A binder for Activator of Hsp90 ATPase homologue 1/2-like C-terminal domain-containing protein, from Bacillales, faces a site of mixed chemistry. Aromatic rings and methionines lie beside glutamates, arginines and exposed loop backbone, so the binder must cover nonpolar surface without leaving nearby polar groups buried and unpaired.

Target sequence: MEHNTIEQEIFIDAPVQKVWEFVSAPAWWVGENGPDHITIDGNRVVAECKYGRFPVLIETTNAPSSIACRWASSYPGEEPKAGNSTLVEFSLTPENGGTQLKVTESGFAHLDAPESDQIRFFEENSEGWSMMLNVIKDRAQ

Starting minibinder, 68 residues: REHSPEVRRFMERARAVLRRLGLDDLAEELEAIEPDRDMAYDLWAAMRALRGGDPERFREFLEEWARR

This is the structural model for those sequences.
């Protein structure tokens, strides 16, 4: 599927642990202004902002190197489940005194939506991650 | 600010989406706003709200950032 998996990466001139502090708290990449607007209940993190509620389910965490989360970014406010969610994975690798940060988001082709919407959501989130990786870089450095 | 090509690229896509949704007035308003990395959270969240059929969230985004 051409429009199923986003994969992007960026080099950040900061230690892995510092990048991990931002990446491992989904509120930093799904909501307004980071963790000040979050609710945590076990593996469920809800970022609340004036643009809505964004529940995220953390599926795996291997600190400080990887985290995998599910979110229903195309269905605002909904809890992630089959048909409405994608899998977001961050991988952090130490490199030259800094961090190579990779993000993937997969499952757009399995959303319960017309193909044109699947492609739109894929393309929008592709640019969203490009934008957000630079935000994370600026904050960590 | 002057080096926010990722935000500028996202704003171009956002304008195209807005026009596809028949929200040409919002697309024109967005075109007048200068890219700023500080808007990244707001912009992406407002675009996600559009997926739920709520253009008022995007209008609120435009009002806030037009004042800056």
């Amino acid at each position: 599927m051409e429009h199923n998996t986003i994969e992007q990466e960026i080099f950040i001139d900061a230690p892995v642990q510092k990048v991990w502090e931002f990446v491992s708290a989904p509120a930093w990449w799904v909501g307004e202004n980071g963790p000040d607007h979050i609710t945590i209940d076990g593996n469920r993190v809800v970022a609340e902002c004036k643009y809505g509620r964004f529940p995220v389910l953390i599926e795996t965490t291997n600190a400080p190197s990887s985290i995998a989360c599910r979110w229903a970014s195309s269905y605002p406010g909904e809890e992630p489940k089959a048909g409405n969610s994608t899998l977001v994975e961050f991988s952090l690798t130490p490199e030259n005194g800094g961090t190579q940060l990779k993000v993937t988001e997969s499952g757009f082709a399995h959303l319960d939506a017309p193909e044109s919407d699947q492609i739109r959501f894929f393309e929008e989130n592709s640019e969203g991650w490009s934008m957000m990786l630079n935000v994370i870089k600026d904050r960590a450095q | 600010r002057e080096h926010s090509p990722e935000v500028r690229r996202f704003m171009e896509r956002a304008r195209a989406v807005l026009r596809r949704l028949g929200l040409d007035d919002l697309a024109e308003e967005l075109e007048a706003i200068e890219p700023d990395r500080d808007m990244a959270y707001d912009l992406w969240a407002a675009m996600r709200a559009l997926r739920g059929g709520d253009p008022e969230r995007f209008r609120e985004f435009l009002e806030e950032w037009a004042r800056r």

All structures and binding outcomes here come from computation, not measurement.

In the starting model, the binder's first helix lies along the target helix that spans Arg120 to Arg139. Its third helix reaches the target's tryptophans and loops, and its fourth meets target Lys50 and Tyr51. Each mutant is made from the best design so far and compared with it, and edits always refer to the binder.

The first mutant is R51P + F61Y. Binder Arg51, in the third helix, hydrogen-bonds to target Ser73, Ser74 and Asn125 and forms a salt bridge with Glu124, while binder Phe61, in the fourth, rests on target Tyr51. Predicted affinity falls sharply, and no reliable binding pose emerges. Proline removes those polar links and tends to disrupt helices, making it the likelier cause.

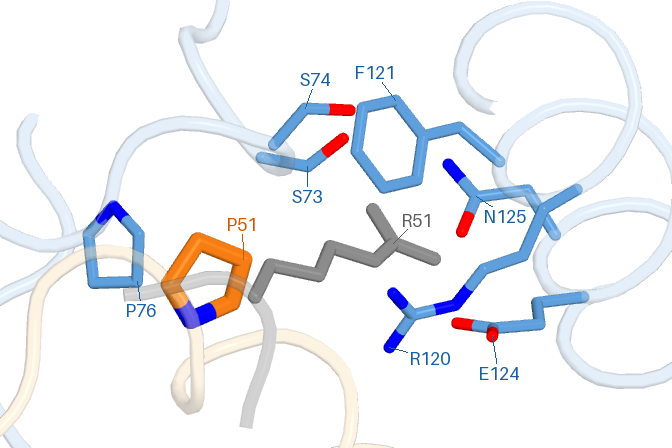
R51P, overlaid on the earlier pose near target Ser73, Glu124 and Asn125, with the old side chain gray, the new one orange and target residues blue. These views use one predicted model apiece and draw its polar contacts as dashes; the description keeps to bonds found in a majority of the models.

In E6R + W44M, binder Glu6 of the first helix starts against target Ser130, Met131 and Asn134. Binder Trp44 of the third sits among target Trp71, Gly128, Trp129 and Met132 and hydrogen-bonds to Asn125. The mutant scores far below the starting design and cannot be placed with confidence. Methionine offers neither the broad ring nor its hydrogen-bond donor, although the charge reversal may contribute.

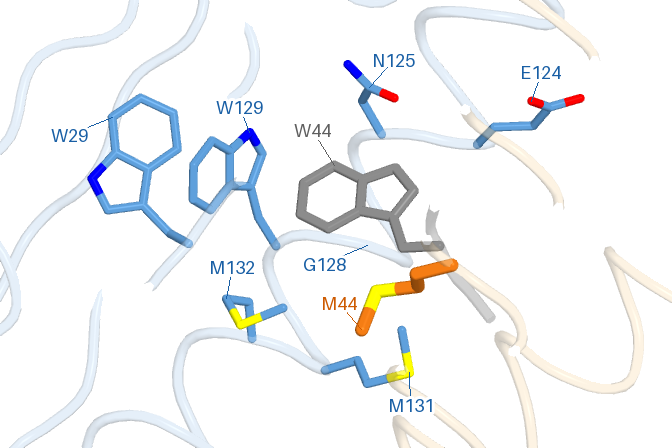
W44M, overlaid on the earlier pose, with target Asn125, Trp129 and Met132.

R13Q + L21V alters the first helix, where Arg13 lies against target Glu123, Glu124 and Glu127, pairing with Glu123, and Leu21 only grazes target Arg120. Predicted affinity is much lower, and the pose is uncertain. A neutral glutamine plausibly suits this acidic patch less well than arginine.

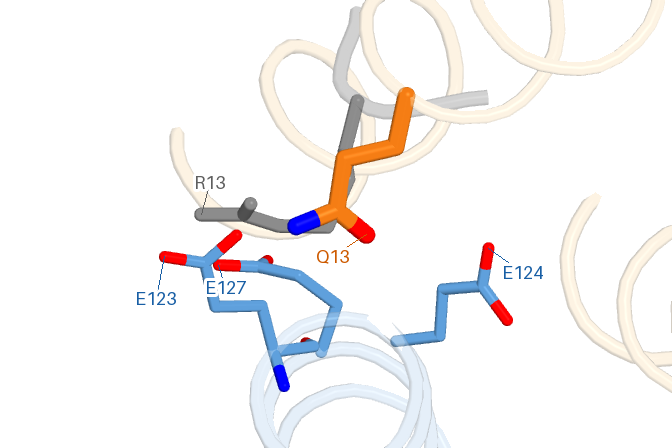
R13Q beside target Glu123, Glu124 and Glu127.

R13E + R57K changes the same glutamate-facing arginine, along with Arg57 in the fourth helix, which touches target Tyr51 and hydrogen-bonds to the backbone of Lys50. The modelled interaction gets far weaker, with no dependable geometry. Repulsion from the target's glutamates is a reasonable explanation, but the lysine's effect cannot be separated from it.

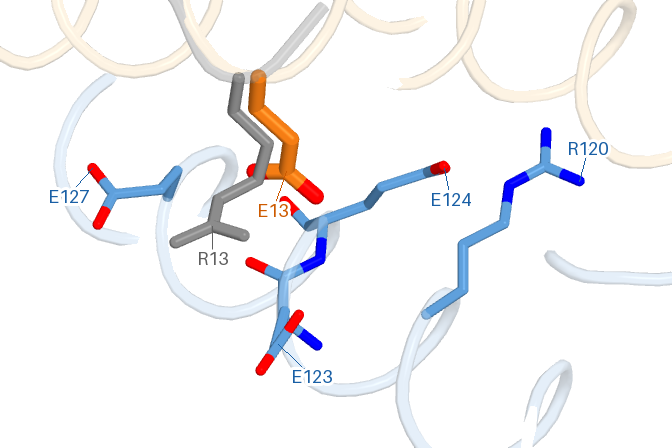
R13E, overlaid on the earlier pose, facing target Glu123, Glu124 and Glu127.

Two aromatic residues change in F10M + Y41F. Phe10, in the binder's first helix, covers target Glu127, Gly128 and Met131; Tyr41, in its third, contacts target Trp29, Met132 and Val135 and hydrogen-bonds to Arg139 and the Trp28 backbone. Predicted affinity is about the same, and the starting design stays. Met10 keeps target Glu127 and Met131, while Phe41 loses the hydrogen bonds but retains most packing and reaches target Phe22. The hydroxyl therefore appears dispensable.

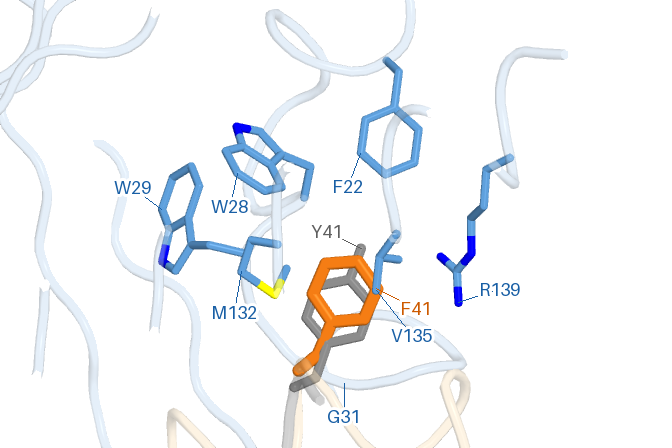
Y41F among target Phe22, Trp28, Trp29 and Arg139.

F10L + R51P replaces the ring over target Met131 and the arginine paired with target Glu124. This mutant greatly underperforms in silico and has no trustworthy pose. Since position 10 has accepted methionine, suspicion falls mainly on the proline.

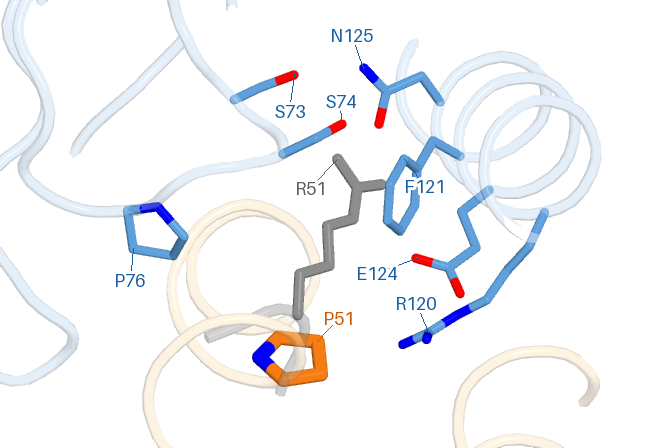
R51P, overlaid on the earlier pose, near target Ser74, Phe121 and Glu124.

In R20A + R48L, Arg20 of the binder's first helix has no steady target partner. Arg48 of the third lies against target Phe54, Trp71 and Ser73 and hydrogen-bonds to the Val30 backbone. Predicted affinity rises, and both edits are carried forward. Leu48 keeps the packing without the hydrogen bond, binder Trp44 gains target Trp29, and binder Arg51 gains target Pro76. Leucine probably avoids the cost of burying a charge among aromatic rings, though R20A may share the credit.

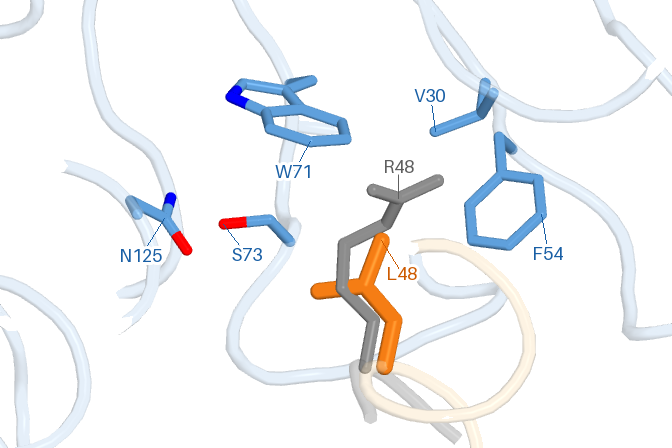
R48L beside target Val30, Phe54, Trp71 and Ser73.

E6S + Y41W shortens the residue beside target Ser130, Met131 and Asn134 and enlarges the ring that hydrogen-bonds to target Arg139. It scores about level with the best design so far and is not kept. Ser6 loses target Ser130, while Trp41 bonds to the target's Trp28 backbone and spreads along its loop from Trp29 to Asn33. The broader contact brings no evident net gain.

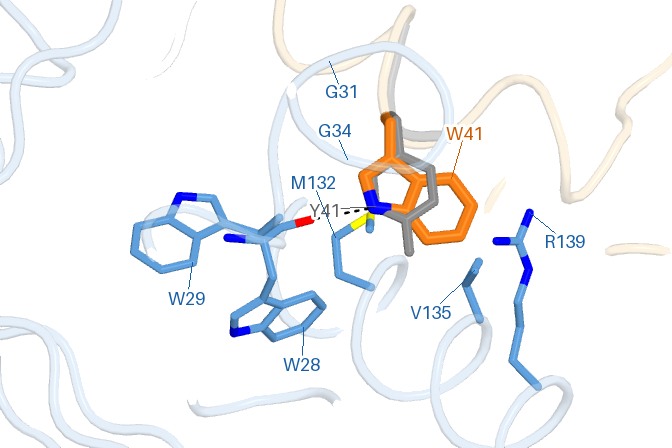
Y41W with target Trp28, Trp29, Met132 and Arg139.

Y41P + A45P edits the third helix at the tyrosine beside target Trp28 and Trp29 and the alanine against target Tyr51 and Phe54. Predicted affinity is far lower. Pro41 touches only target Glu32 and Val135, and Pro45 trades target Phe54 for Gly31. Helix distortion is plausible, but this mutant alone cannot assign it to either proline.

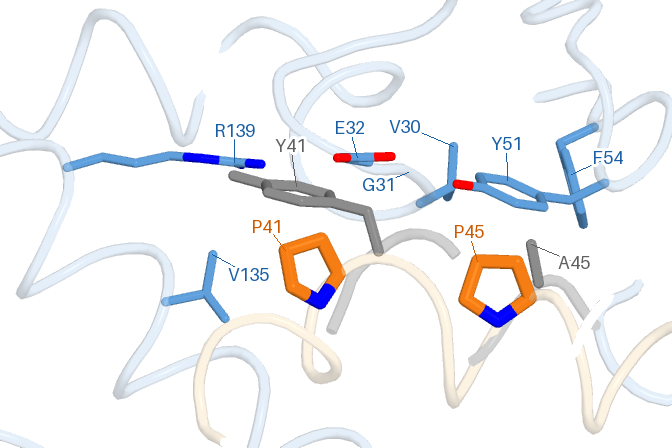
Y41P + A45P near target Gly31, Glu32, Tyr51 and Val135.

In V17Y + M47F, Val17 of the binder's first helix brushes target Arg120 and Glu124, and Met47 of the third contacts Glu124. The mutant outperforms the best design so far in silico and takes its place. Tyr17 settles against target Arg120, and Phe47 keeps target Glu124. Elsewhere, binder Arg9 gains a salt bridge to target Glu127, and binder Leu43 meets target Met131. The rings may cover the carbon stems of the charged target side chains more fully, though neither edit is tested alone.

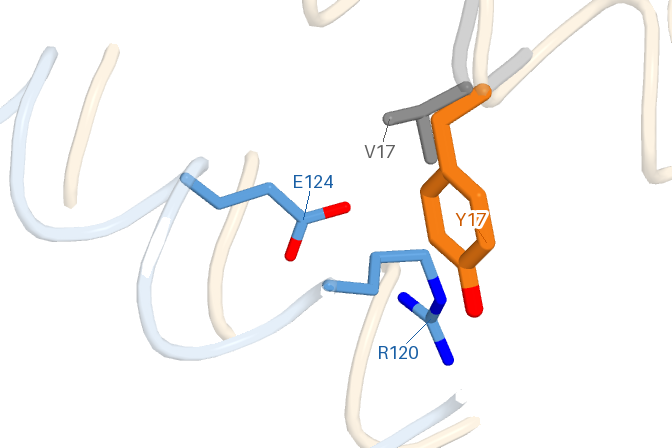
V17Y beside target Arg120 and Glu124.

H3L + A45P combines an edit at a loop histidine that lacks steady target contact with one at the alanine facing target Tyr51 and Phe54. The modelled interaction gets much weaker. Pro45 adds target Gly31 and Cys49, but binder Arg37 loses target Asn134 and Val135, and binder Tyr41 loses target Trp29. These losses suggest that proline changes how the third helix sits.

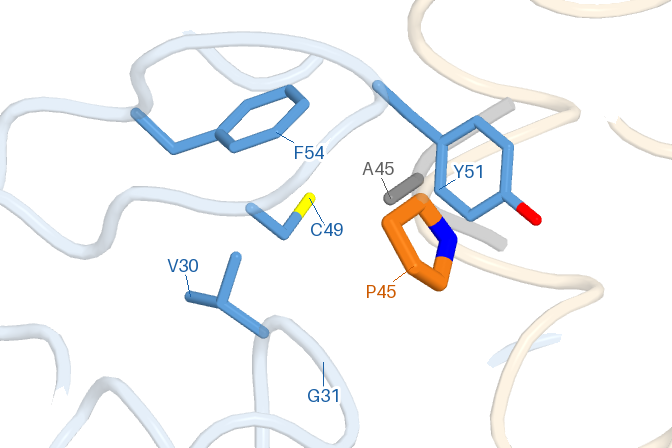
A45P among target Gly31, Cys49, Tyr51 and Phe54.

H3L + Y41P repeats the loop edit and replaces the tyrosine touching target Trp28, Trp29, Met132, Val135 and Arg139. Predicted affinity is essentially unchanged, and the edits are not retained. Pro41 keeps target Met132 and Val135, meets Glu32 and makes a backbone hydrogen bond with Gly31, which may compensate for the missing ring. Because H3L and Y41P are tolerated here, A45P is the likely cause of the drop in both mutants that carry it.

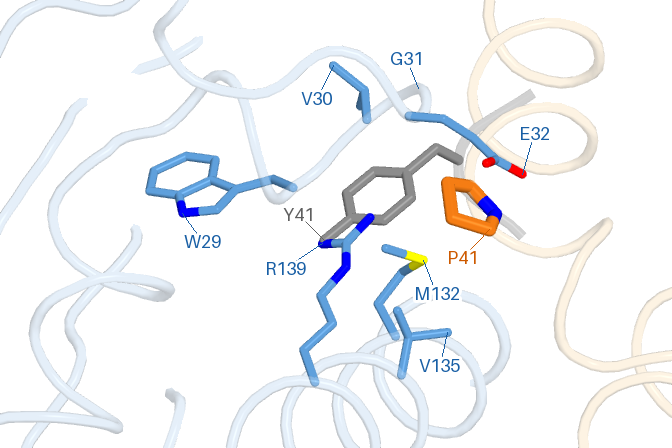
Y41P with target Gly31, Glu32, Met132 and Val135.

E6K + L48A reverses the charge beside target Ser130, Met131 and Asn134 and trims the leucine now touching target Phe54, Trp71 and Pro76. Predicted affinity falls steeply, leaving the pose unresolved. Alanine probably cannot fill the space that both arginine and leucine occupy, although the lysine may also matter.

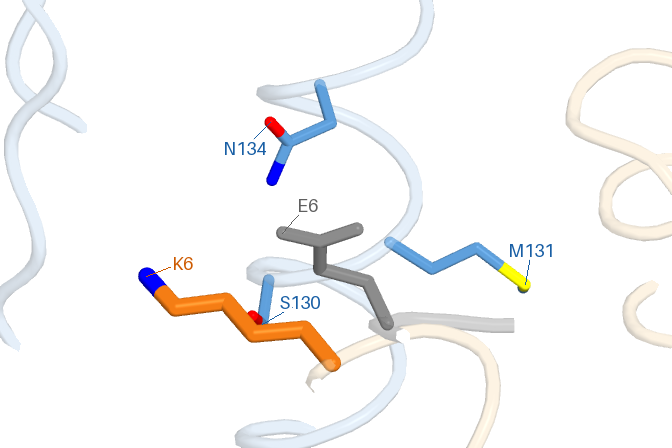
E6K, overlaid on the earlier pose, near target Ser130, Met131 and Asn134.

In V7R + F61M, Val7 of the binder's first helix starts on target Met131, and binder Phe61 on target Tyr51. The mutant scores far below the best design so far, without a reliable placement. A charge beside methionine, the loss of an aromatic contact, or both could be responsible.

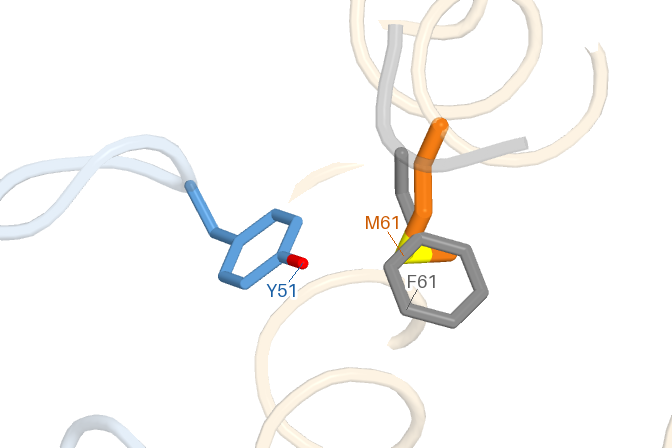
F61M beside target Tyr51.

D42M + R51Y changes a third-helix aspartate, which touches target Tyr51 and lies near the like-charged Glu32, and the arginine linking target Ser73, Glu124 and Asn125. Predicted affinity is much lower, and new contacts cannot be assigned. Tyrosine cannot form arginine's salt bridge, a loss that may outweigh any relief of repulsion at position 42.

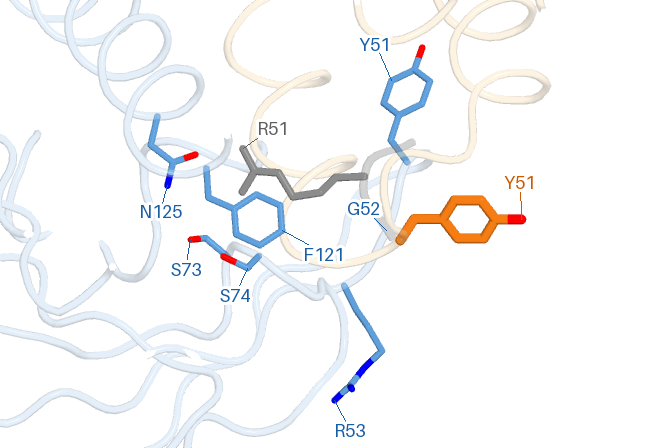
R51Y, overlaid on the earlier pose, with target Ser73, Phe121 and Asn125.

A45I + R51G enlarges the alanine against target Tyr51 and Phe54 and removes the side chain paired with target Glu124. It underperforms in silico by a wide margin, with no clear binding mode. Isoleucine may crowd the target's rings, while glycine gives up polar contacts and favors a helix poorly.

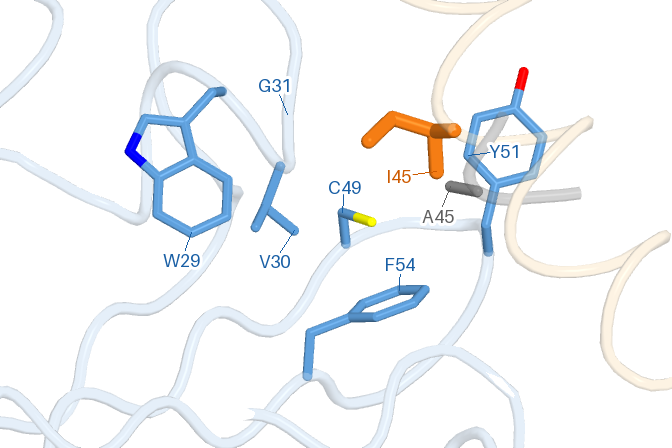
A45I among target Gly31, Cys49, Tyr51 and Phe54.

R13V + R51P replaces the arginines that pair with target Glu123 and Glu124, respectively. The modelled interaction becomes far weaker, and the binder finds no convincing position. This fits the other losses at both sites and suggests that the acidic patch needs positive partners.

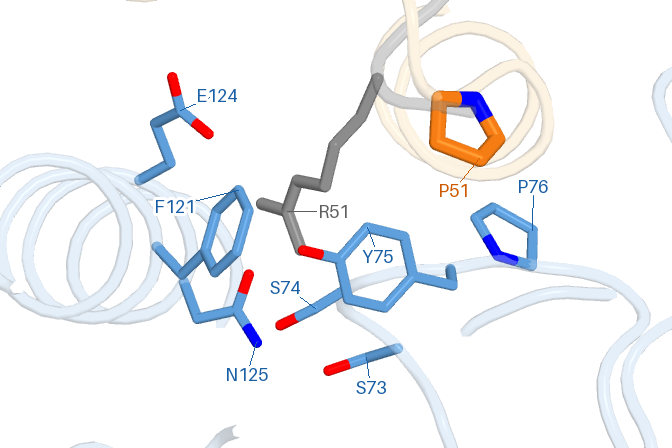
R51P, overlaid on the earlier pose, beside target Ser73, Glu124 and Asn125.

In D42W + F47R, the old binder aspartate sits by target Glu32 and Tyr51, and the old phenylalanine lies on target Glu124. Predicted affinity falls a long way, with no dependable contacts to explain why. Tryptophan may be too bulky, or arginine may be a poor substitute for nonpolar packing.

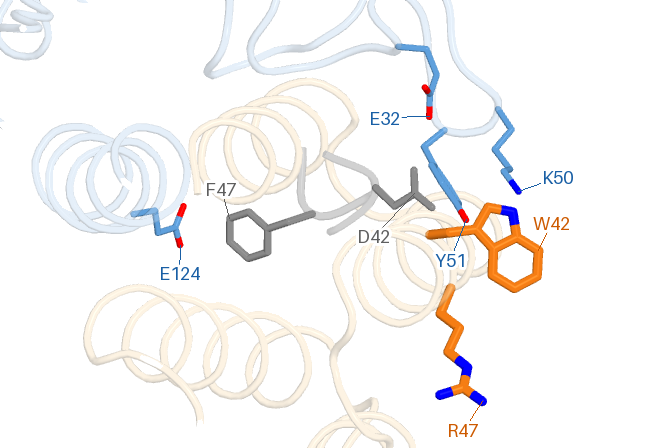
D42W + F47R, overlaid on the earlier pose, with target Glu32, Tyr51 and Glu124.

A45I + F47K edits the alanine beside target Tyr51 and Phe54 and the ring on target Glu124. It scores far below the best design so far, and its pose is uncertain. Crowding at position 45 could suffice, but the result also fits a preference for nonpolar methionine or phenylalanine at 47, despite the neighboring acid.

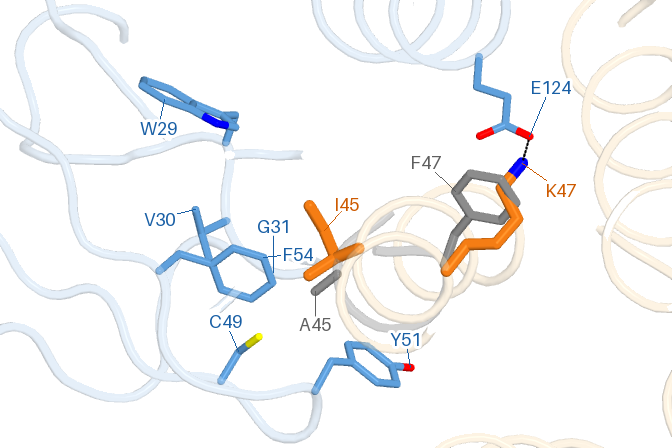
A45I + F47K near target Tyr51, Phe54 and Glu124.

The best design overall carries V17Y + R20A + M47F + R48L, and its predicted affinity is far higher than that of the start, with a confidently modelled interface.

Final sequence: REHSPEVRRFMERARAYLRALGLDDLAEELEAIEPDRDMAYDLWAAFLALRGGDPERFREFLEEWARR

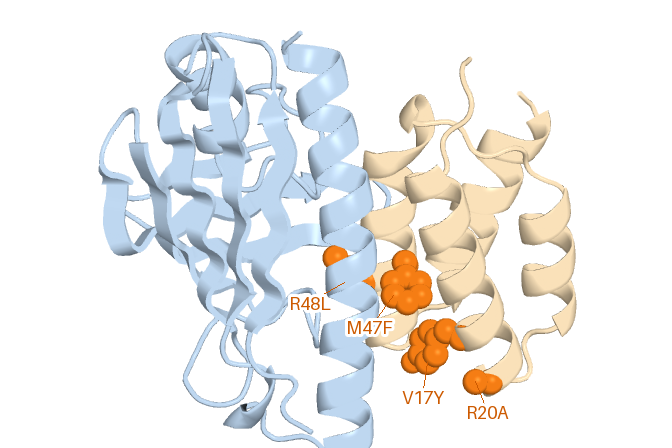
The final complex, with the target pale blue, the binder pale orange and side chains that differ from the start as orange spheres.

The predictions favor a nonpolar center on the binder's third helix: Trp44 among the target's tryptophans and Met132, leucine at 48 against target Phe54 and Trp71, and a small alanine at 45 beside target Tyr51. Aromatic residues at 17 and 47, favored as a pair, cover target Arg120 and Glu124. Binder Val7 and Phe10 add packing on target Met131, as binder Phe61 does on target Tyr51. Around this center, the models favor arginines at 13 and 51 for the target's glutamates, with Arg51 also bonding to target Ser73 and Asn125.

Position 41 is permissive, accepting phenylalanine, tryptophan or proline with little predicted change, and serine at 6 and methionine at 10 are also tolerated. The predictions argue against replacing Arg13 or Arg51 and against proline at 45. More tentatively, since the edits come in pairs, they disfavor shrinking 44 or 48, removing the ring at 61, adding bulk at 42 or 45, and placing positive charge at 6, 7 or 47.